# A nanobody against a Dyella DUF6228 family protein

The binder covers a surface made largely of loops on a DUF6228 family protein from Dyella, where acidic side chains lie near aromatic and aliphatic ones. All structures and binding effects here are computed predictions, not experimental measurements.

Target sequence, possibly a single domain: MPDFLIKDANSSTTFRFEGDIPAGLTGYDGCTFSASVSSHVLSAATTIYDIRPDHWAAFFNDLAVHWRGWQGVKDHESLEGHLRIEAEAADSLGHIRLRMCLRGVDVPNLWMAEISLVVEAGQLDNLARQAESFFGTASPA

Starting nanobody: EVQLVESGGGVVQPGGSLRLSCVASRINFSENIFAWYRQTPGNQRDWLATIGKSGKTVYADSVKGRFTVSRDNAKNTVYLQMNSLRPEDTALYYCRDAILKYWGQGTLVTVSS

This is the structural model for those sequences.
Amino acid sequence: MPDFLIKDANSSTTFRFEGDIPAGLTGYDGCTFSASVSSHVLSAATTIYDIRPDHWAAFFNDLAVHWRGWQGVKDHESLEGHLRIEAEAADSLGHIRLRMCLRGVDVPNLWMAEISLVVEAGQLDNLARQAESFFGTASPA
Amino acid sequence: EVQLVESGGGVVQPGGSLRLSCVASRINFSENIFAWYRQTPGNQRDWLATIGKSGKTVYADSVKGRFTVSRDNAKNTVYLQMNSLRPEDTALYYCRDAILKYWGQGTLVTVSS
């Protein structure tokens, strides 16, 4: 199963996208993938549907382009709101905080889980490259 | 076998309105995500709008503000309300289950003066 894994800089905490997302311009059909967090005290997973998986890749690419830092929060959210990621420069030393919010797929949402990871600004290019590979934006046409 | 049946197409003058319906059968409707597409001769199907399980919606720029998608889970039905119709909206309109990847048969909308 293809995946895209983000690791916290200082702990065993991870965030994982999993799924086989088809590439293609007919892909306004959208896609389904799983998103999960794992730490020593929290494990949660949910299923994400999104119409524009390329917008997830664009989100990570935007972080990488602005690796020197930015004001405020950059963010992206899935169609149903079951996954939201917020990114902010945590300090002037090249630390980026990623806040991941997952929600259960039930209506109304029966649970929410939130976790933060810290990544090094120098890793943002690698994250963008993984995101492009996973979300199928690497020139599918 | 899943079936999606569109209806409500017809002939309308520019500026007019139509409401399309898509009735789904043999499906767990409330757990599915539905979309509307349209197609003109010689072209690929164009995505118009998608409605999620919760009722959240997203629209193509070409129809945003003029078209509204909705769903009625009790009737297993998805709707497309089309307002301020233009001649370029003339097309065969399709309903699609975005999870199971099924298409309806299509319903024709003709906008002409």

Residues are numbered sequentially along each chain, not by an antibody scheme. Each round makes one substitution in the binder and is compared with the parent, the best design so far.

## The binder loops near target Y49 and I51

Q: A98, in CDR3, only grazes target D29 and Y49. How would A98->V change the interaction?

A: It likely wouldn't change it, by prediction, so the parent stays. Valine makes the same marginal contacts, suggesting that a little extra bulk fits but adds nothing useful.

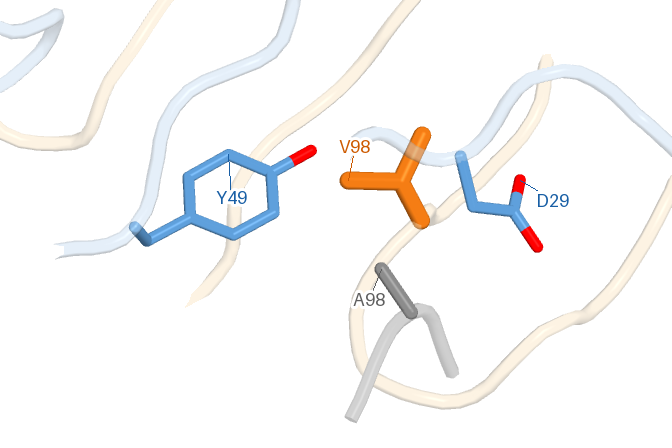
A98->V near target D29 and Y49, with the old side chain gray, the new one orange and target residues blue. The close-ups each come from a single predicted structure, whose polar contacts are dashed; the text goes by what most predictions agree on, which may be fewer bonds.

Q: V58, in CDR2, rests against target I51. What does V58->T do to recognition?

A: Predicted recognition suffers, and valine is kept. The variant has no reliable placement on the target. Threonine has nearly the same shape but trades a methyl for a hydroxyl, which probably suits a hydrophobic neighbour less well.

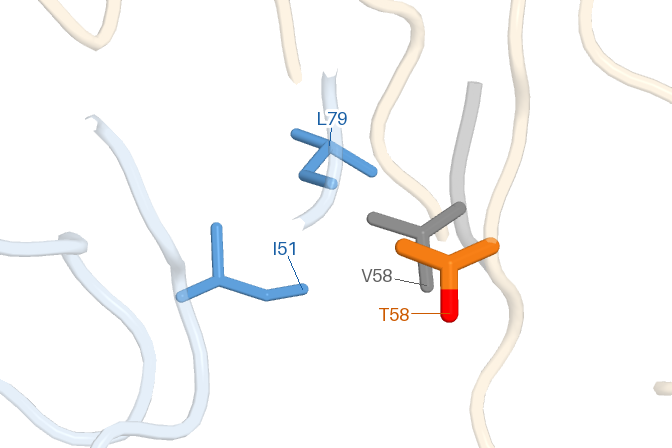
V58->T with target I51 and L79.

## CDR3 opposite target D29

Q: K101 forms a salt bridge with target D29. Does K101->E hurt binding?

A: Yes, it is predicted to, and the parent stands. No dependable complex emerges. Reversing the charge removes an attraction and may add repulsion from the aspartate.

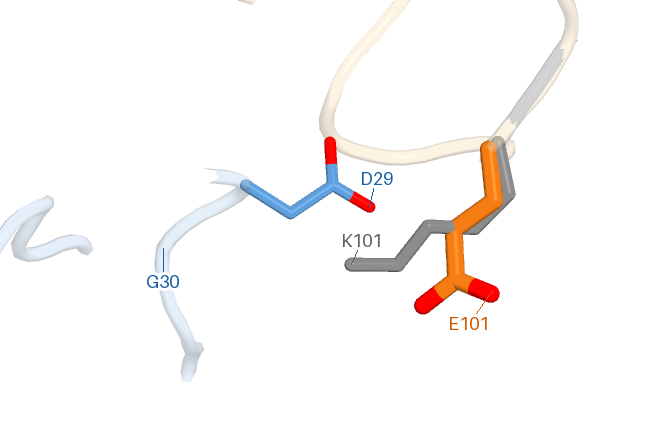
K101->E, laid onto the parent's pose, with target D29 and G30.

Q: How would K101->N, replacing the same partner of target D29 with a neutral amide, change the interaction?

A: It is expected to weaken it, so it is dropped. The binder's position becomes uncertain. Asparagine carries no negative charge, so repulsion alone cannot account for the results here.

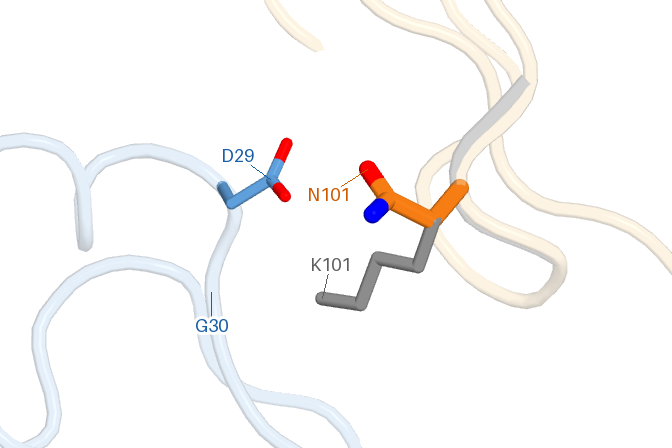
K101->N, laid onto the parent's pose, with target D29 and G30.

Q: What about K101->S, which puts a small hydroxyl side chain in place of the lysine paired with target D29?

A: Modelled recognition suffers, and lysine remains. Again there is no trustworthy binding mode. Glutamate, asparagine and serine all lack lysine's positive charge and reach, which this acidic patch seems to favor.

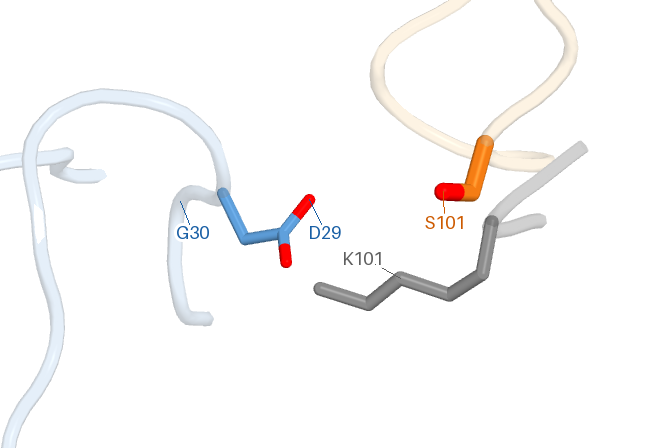
K101->S with target D29 and G30.

Q: R96 lies against target D29 and forms a salt bridge with it. Does R96->K hurt binding?

A: No, predicted binding is essentially unchanged, and the parent is retained. Lysine keeps the bridge without the packing. Elsewhere, binder K56 gains contact with target L79, while K101 loses its bridge to D29. Either positive side chain apparently serves at 96, and the K101 bridge is not always needed.

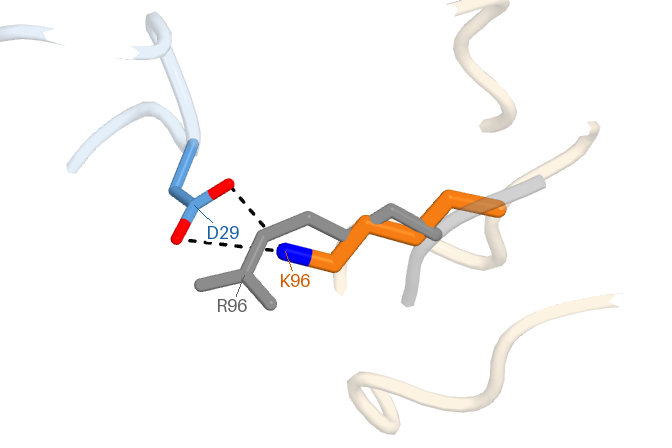
R96->K with target D29.

## The contacts around target Y49

Q: T50, in CDR2, lightly brushes target I51 and L79. How would T50->S change the interaction?

A: It would weaken it, according to the prediction, so threonine stays. The variant finds no convincing fit. Serine lacks only a methyl group, which may help fill this hydrophobic spot or support the binder's own strand.

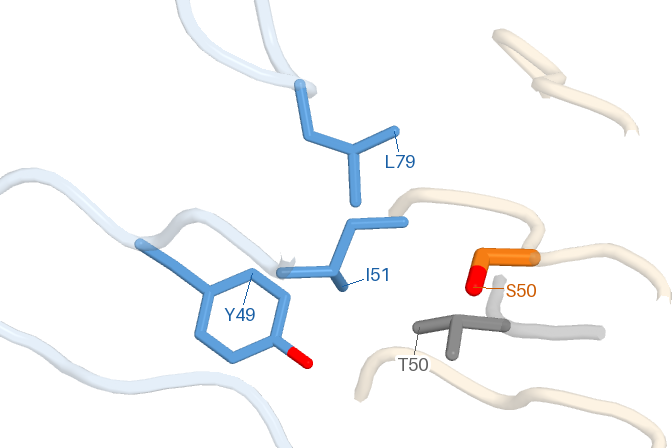
T50->S with target Y49, I51 and L79.

Q: I33, in CDR1, sits against target Y49. How does I33->G affect recognition?

A: Computed recognition suffers, and the substitution is discarded. The complex is poorly defined. Glycine removes the hydrocarbon that meets the tyrosine and makes the backbone more flexible, and either could contribute.

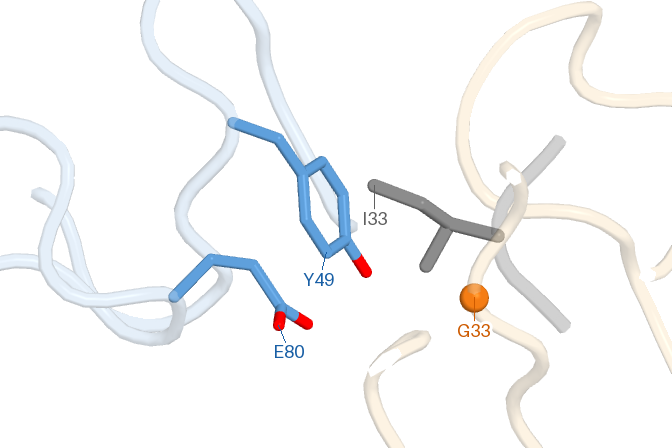
I33->G with target Y49 and E80.

Q: Does A98->F, at the alanine that grazes target D29 and Y49, hurt binding?

A: Yes, predicted binding worsens, leaving alanine in place. No clear docking results. Since valine is tolerated, the likely limit is space, with a phenyl ring too large for the gap.

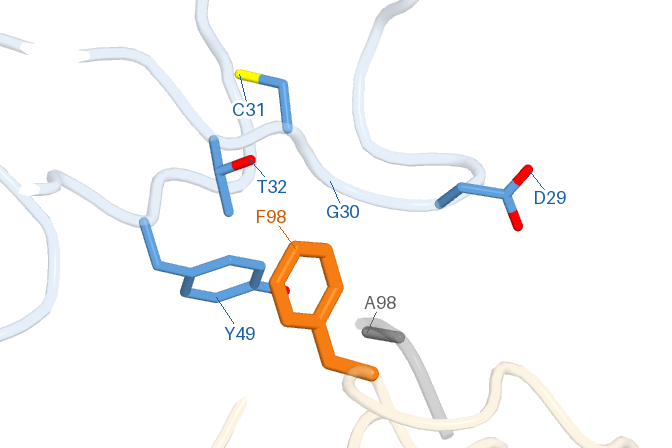
A98->F with target D29, G30, C31, T32 and Y49.

## The side chains facing target D29, E80 and Y49

Q: How would R96->N, which replaces the arginine bridged to target D29, change the interaction?

A: It is predicted to weaken it, and the parent holds. The binder cannot be placed with assurance. Asparagine can donate hydrogen bonds, but it is short and neutral, so it probably cannot stand in for an ion pair.

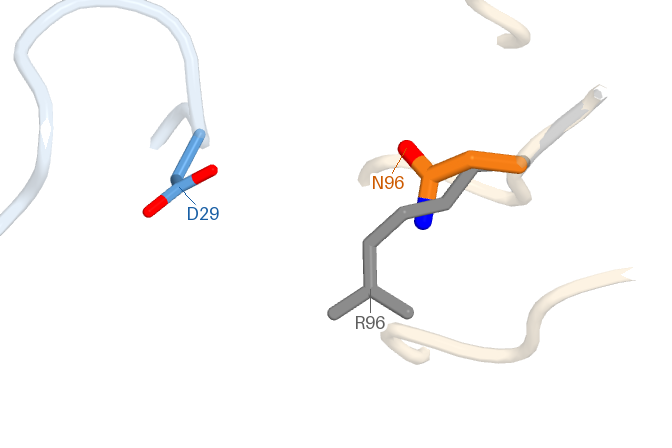
R96->N with target D29.

Q: R96 also packs against target D29. What does the aromatic substitution R96->F do to recognition?

A: Recognition is expected to suffer, so arginine is kept. The modelled arrangement is unreliable. Phenylalanine offers packing surface without charge, whereas the tolerated lysine offers charge, suggesting that charge matters more.

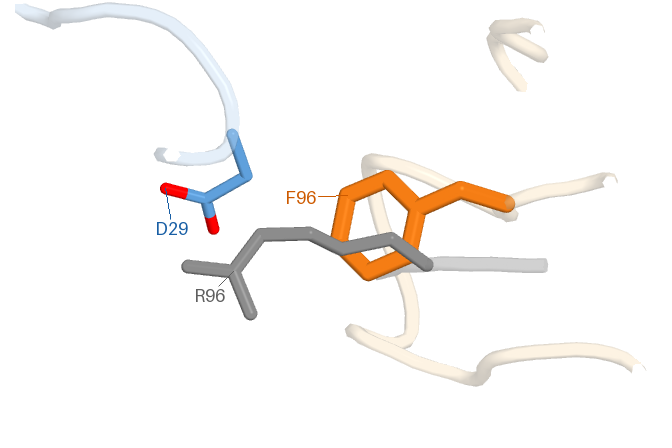
R96->F with target D29.

Q: G52, in CDR2, makes only glancing contact with target E80. Does G52->D hurt binding?

A: Yes, in the prediction it does, and glycine stays. No well-supported complex forms. Aspartate brings both bulk and a negative charge close to the glutamate, and this round cannot separate the two.

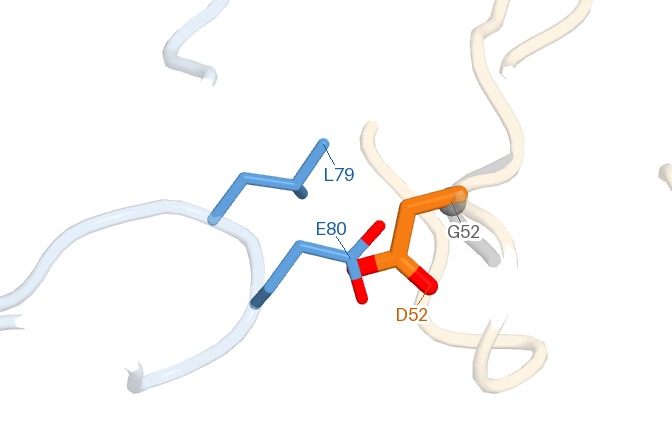
G52->D, laid onto the parent's pose, with target L79 and E80.

Q: How would G52->H, at that same glycine beside target E80, change the interaction?

A: The computed interaction weakens, and the parent is unchanged. The binder's orientation is again unresolved. Histidine is not acidic, so the shared cause may be crowding, or a backbone shape that needs glycine.

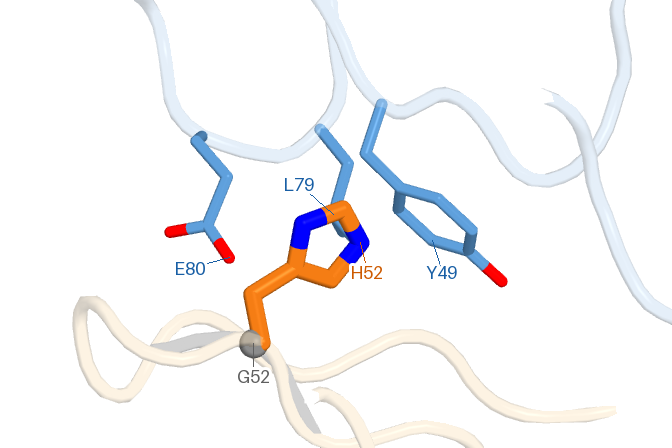
G52->H, laid onto the parent's pose, with target Y49, L79 and E80.

Q: What happens to recognition with R96->V, which swaps the arginine paired with target D29 for a small branched residue?

A: Predicted recognition suffers, and valine is not adopted. The variant has no credible placement. Asparagine, phenylalanine and valine differ widely, yet all fall behind while lysine holds level, pointing to a need for a long, positive side chain.

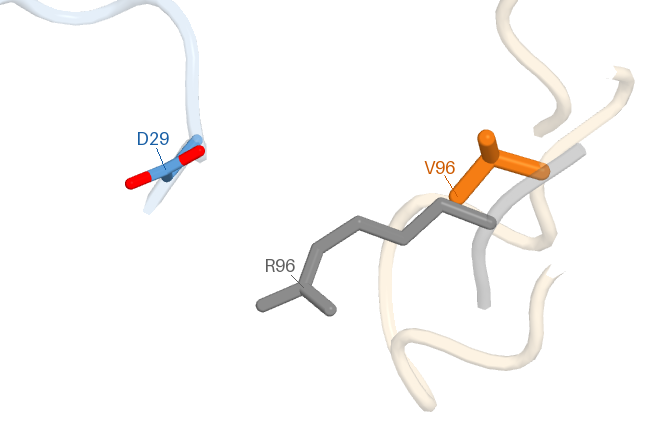
R96->V with target D29.

Q: I99, in CDR3, leans on target Y49. Does I99->A hurt binding?

A: Yes, modelled binding is worse, so isoleucine remains. The docking becomes doubtful. Alanine is probably too short to cover the tyrosine, echoing the result of trimming binder I33.

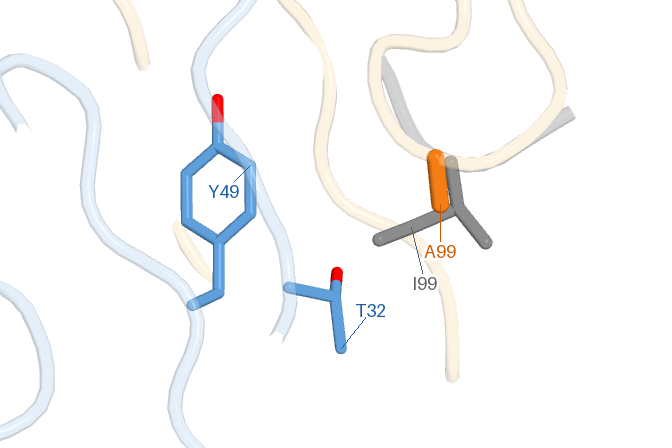
I99->A, laid onto the parent's pose, with target T32 and Y49.

## CDR2 at target E80, and the CDR3 loop

Q: S54 hydrogen-bonds to target E80 through both its backbone and its side chain. How would S54->R change the interaction?

A: It is predicted to strengthen it, and this variant becomes the parent. R54 hydrogen-bonds to the backbone of target E80, while binder K56 gains a hydrogen bond to the backbone of target E77 and packs against L79. No salt bridge from R54 appears, so the benefit may come from arginine's reach and a resettling of CDR2.

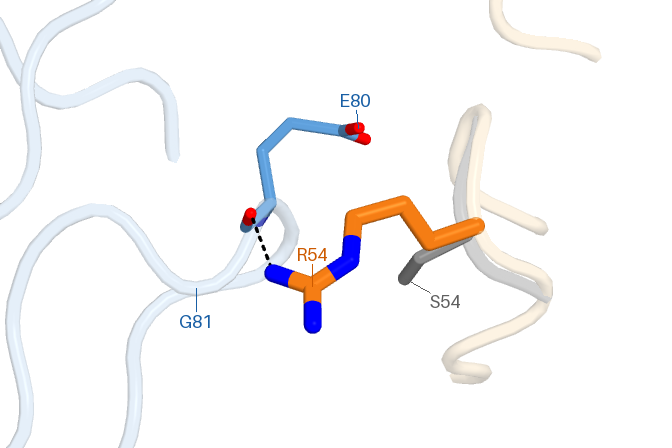
S54->R with target E80 and G81, the old binder laid onto the new pose.

Q: In this parent, K53 lies against target E80 and hydrogen-bonds to it through its own backbone. How does K53->R affect recognition?

A: Predicted recognition improves, and R53 is carried forward with R54. Arginine keeps both contacts and adds a salt bridge to E80, probably because its broad guanidinium group meets the carboxylate more readily.

Other contacts shift too. Binder K56 loses its bond to target E77 but packs against S78. Target R52 gains a hydrogen bond with the backbone of binder Y59 and a salt bridge with binder D61, which may share in the benefit.

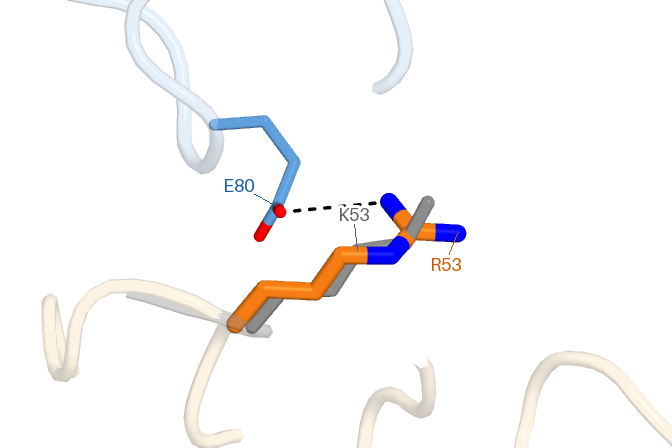
K53->R with target E80.

Q: L100, in CDR3, has no persistent contact with the target. Does L100->E hurt binding?

A: No, it is predicted to help, and the variant becomes the parent. Glutamate makes no lasting contact either, so the contacts do not explain the gain. An indirect effect on the loop's shape is possible.

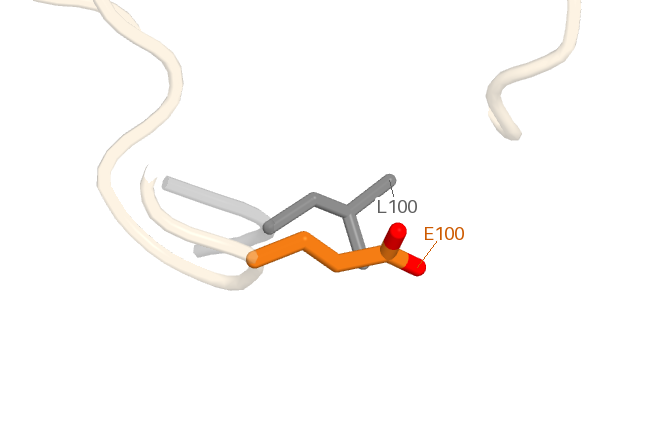
L100->E, with no target residue close enough to be drawn.

## The whole interface

The best design combines S54->R, K53->R and L100->E. Its predicted binding is far better than that of the starting nanobody, though the modelled interface is only moderately certain.

Final nanobody: EVQLVESGGGVVQPGGSLRLSCVASRINFSENIFAWYRQTPGNQRDWLATIGRRGKTVYADSVKGRFTVSRDNAKNTVYLQMNSLRPEDTALYYCRDAIEKYWGQGTLVTVSS

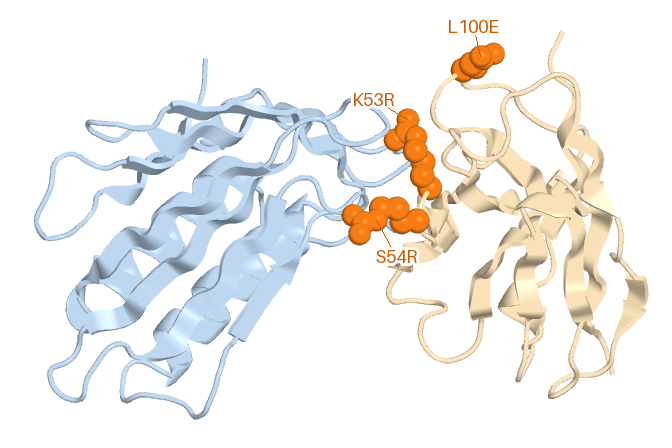
The final complex, with the target pale blue, the binder pale orange and the side chains that differ from the start as orange spheres.

## What this target wants from a binder

The predictions favor positive side chains facing the target's acidic residues. Target D29 takes arginine or lysine at binder position 96, supported by a hydrogen bond from framework Y37. Lysine is also preferred at 101, although its salt bridge is absent from the final model. At target E80, arginine is favored at both 53 and 54, for a salt bridge and a hydrogen bond to the target's backbone, respectively.

Between these sites, the predictions favor hydrophobic cover. In the final model, binder I33 meets target Y49, L79 and E80, while W47 and T50 meet I51, and K56 lies along S78 and L79. Target R52 is held by binder W47, V58, Y59 and the acidic D61. Isoleucine is preferred to alanine at 99, though its contact with Y49 does not persist, and glutamate is preferred to leucine at 100 for reasons that remain unclear.

The substitutions to avoid, by prediction, are those that remove the positive charge at 96 or 101, trim I33, T50 or I99, or make V58 polar. Positions with little apparent contact can still be tight, and the models favor glycine at 52 and a small residue, alanine or valine, at 98.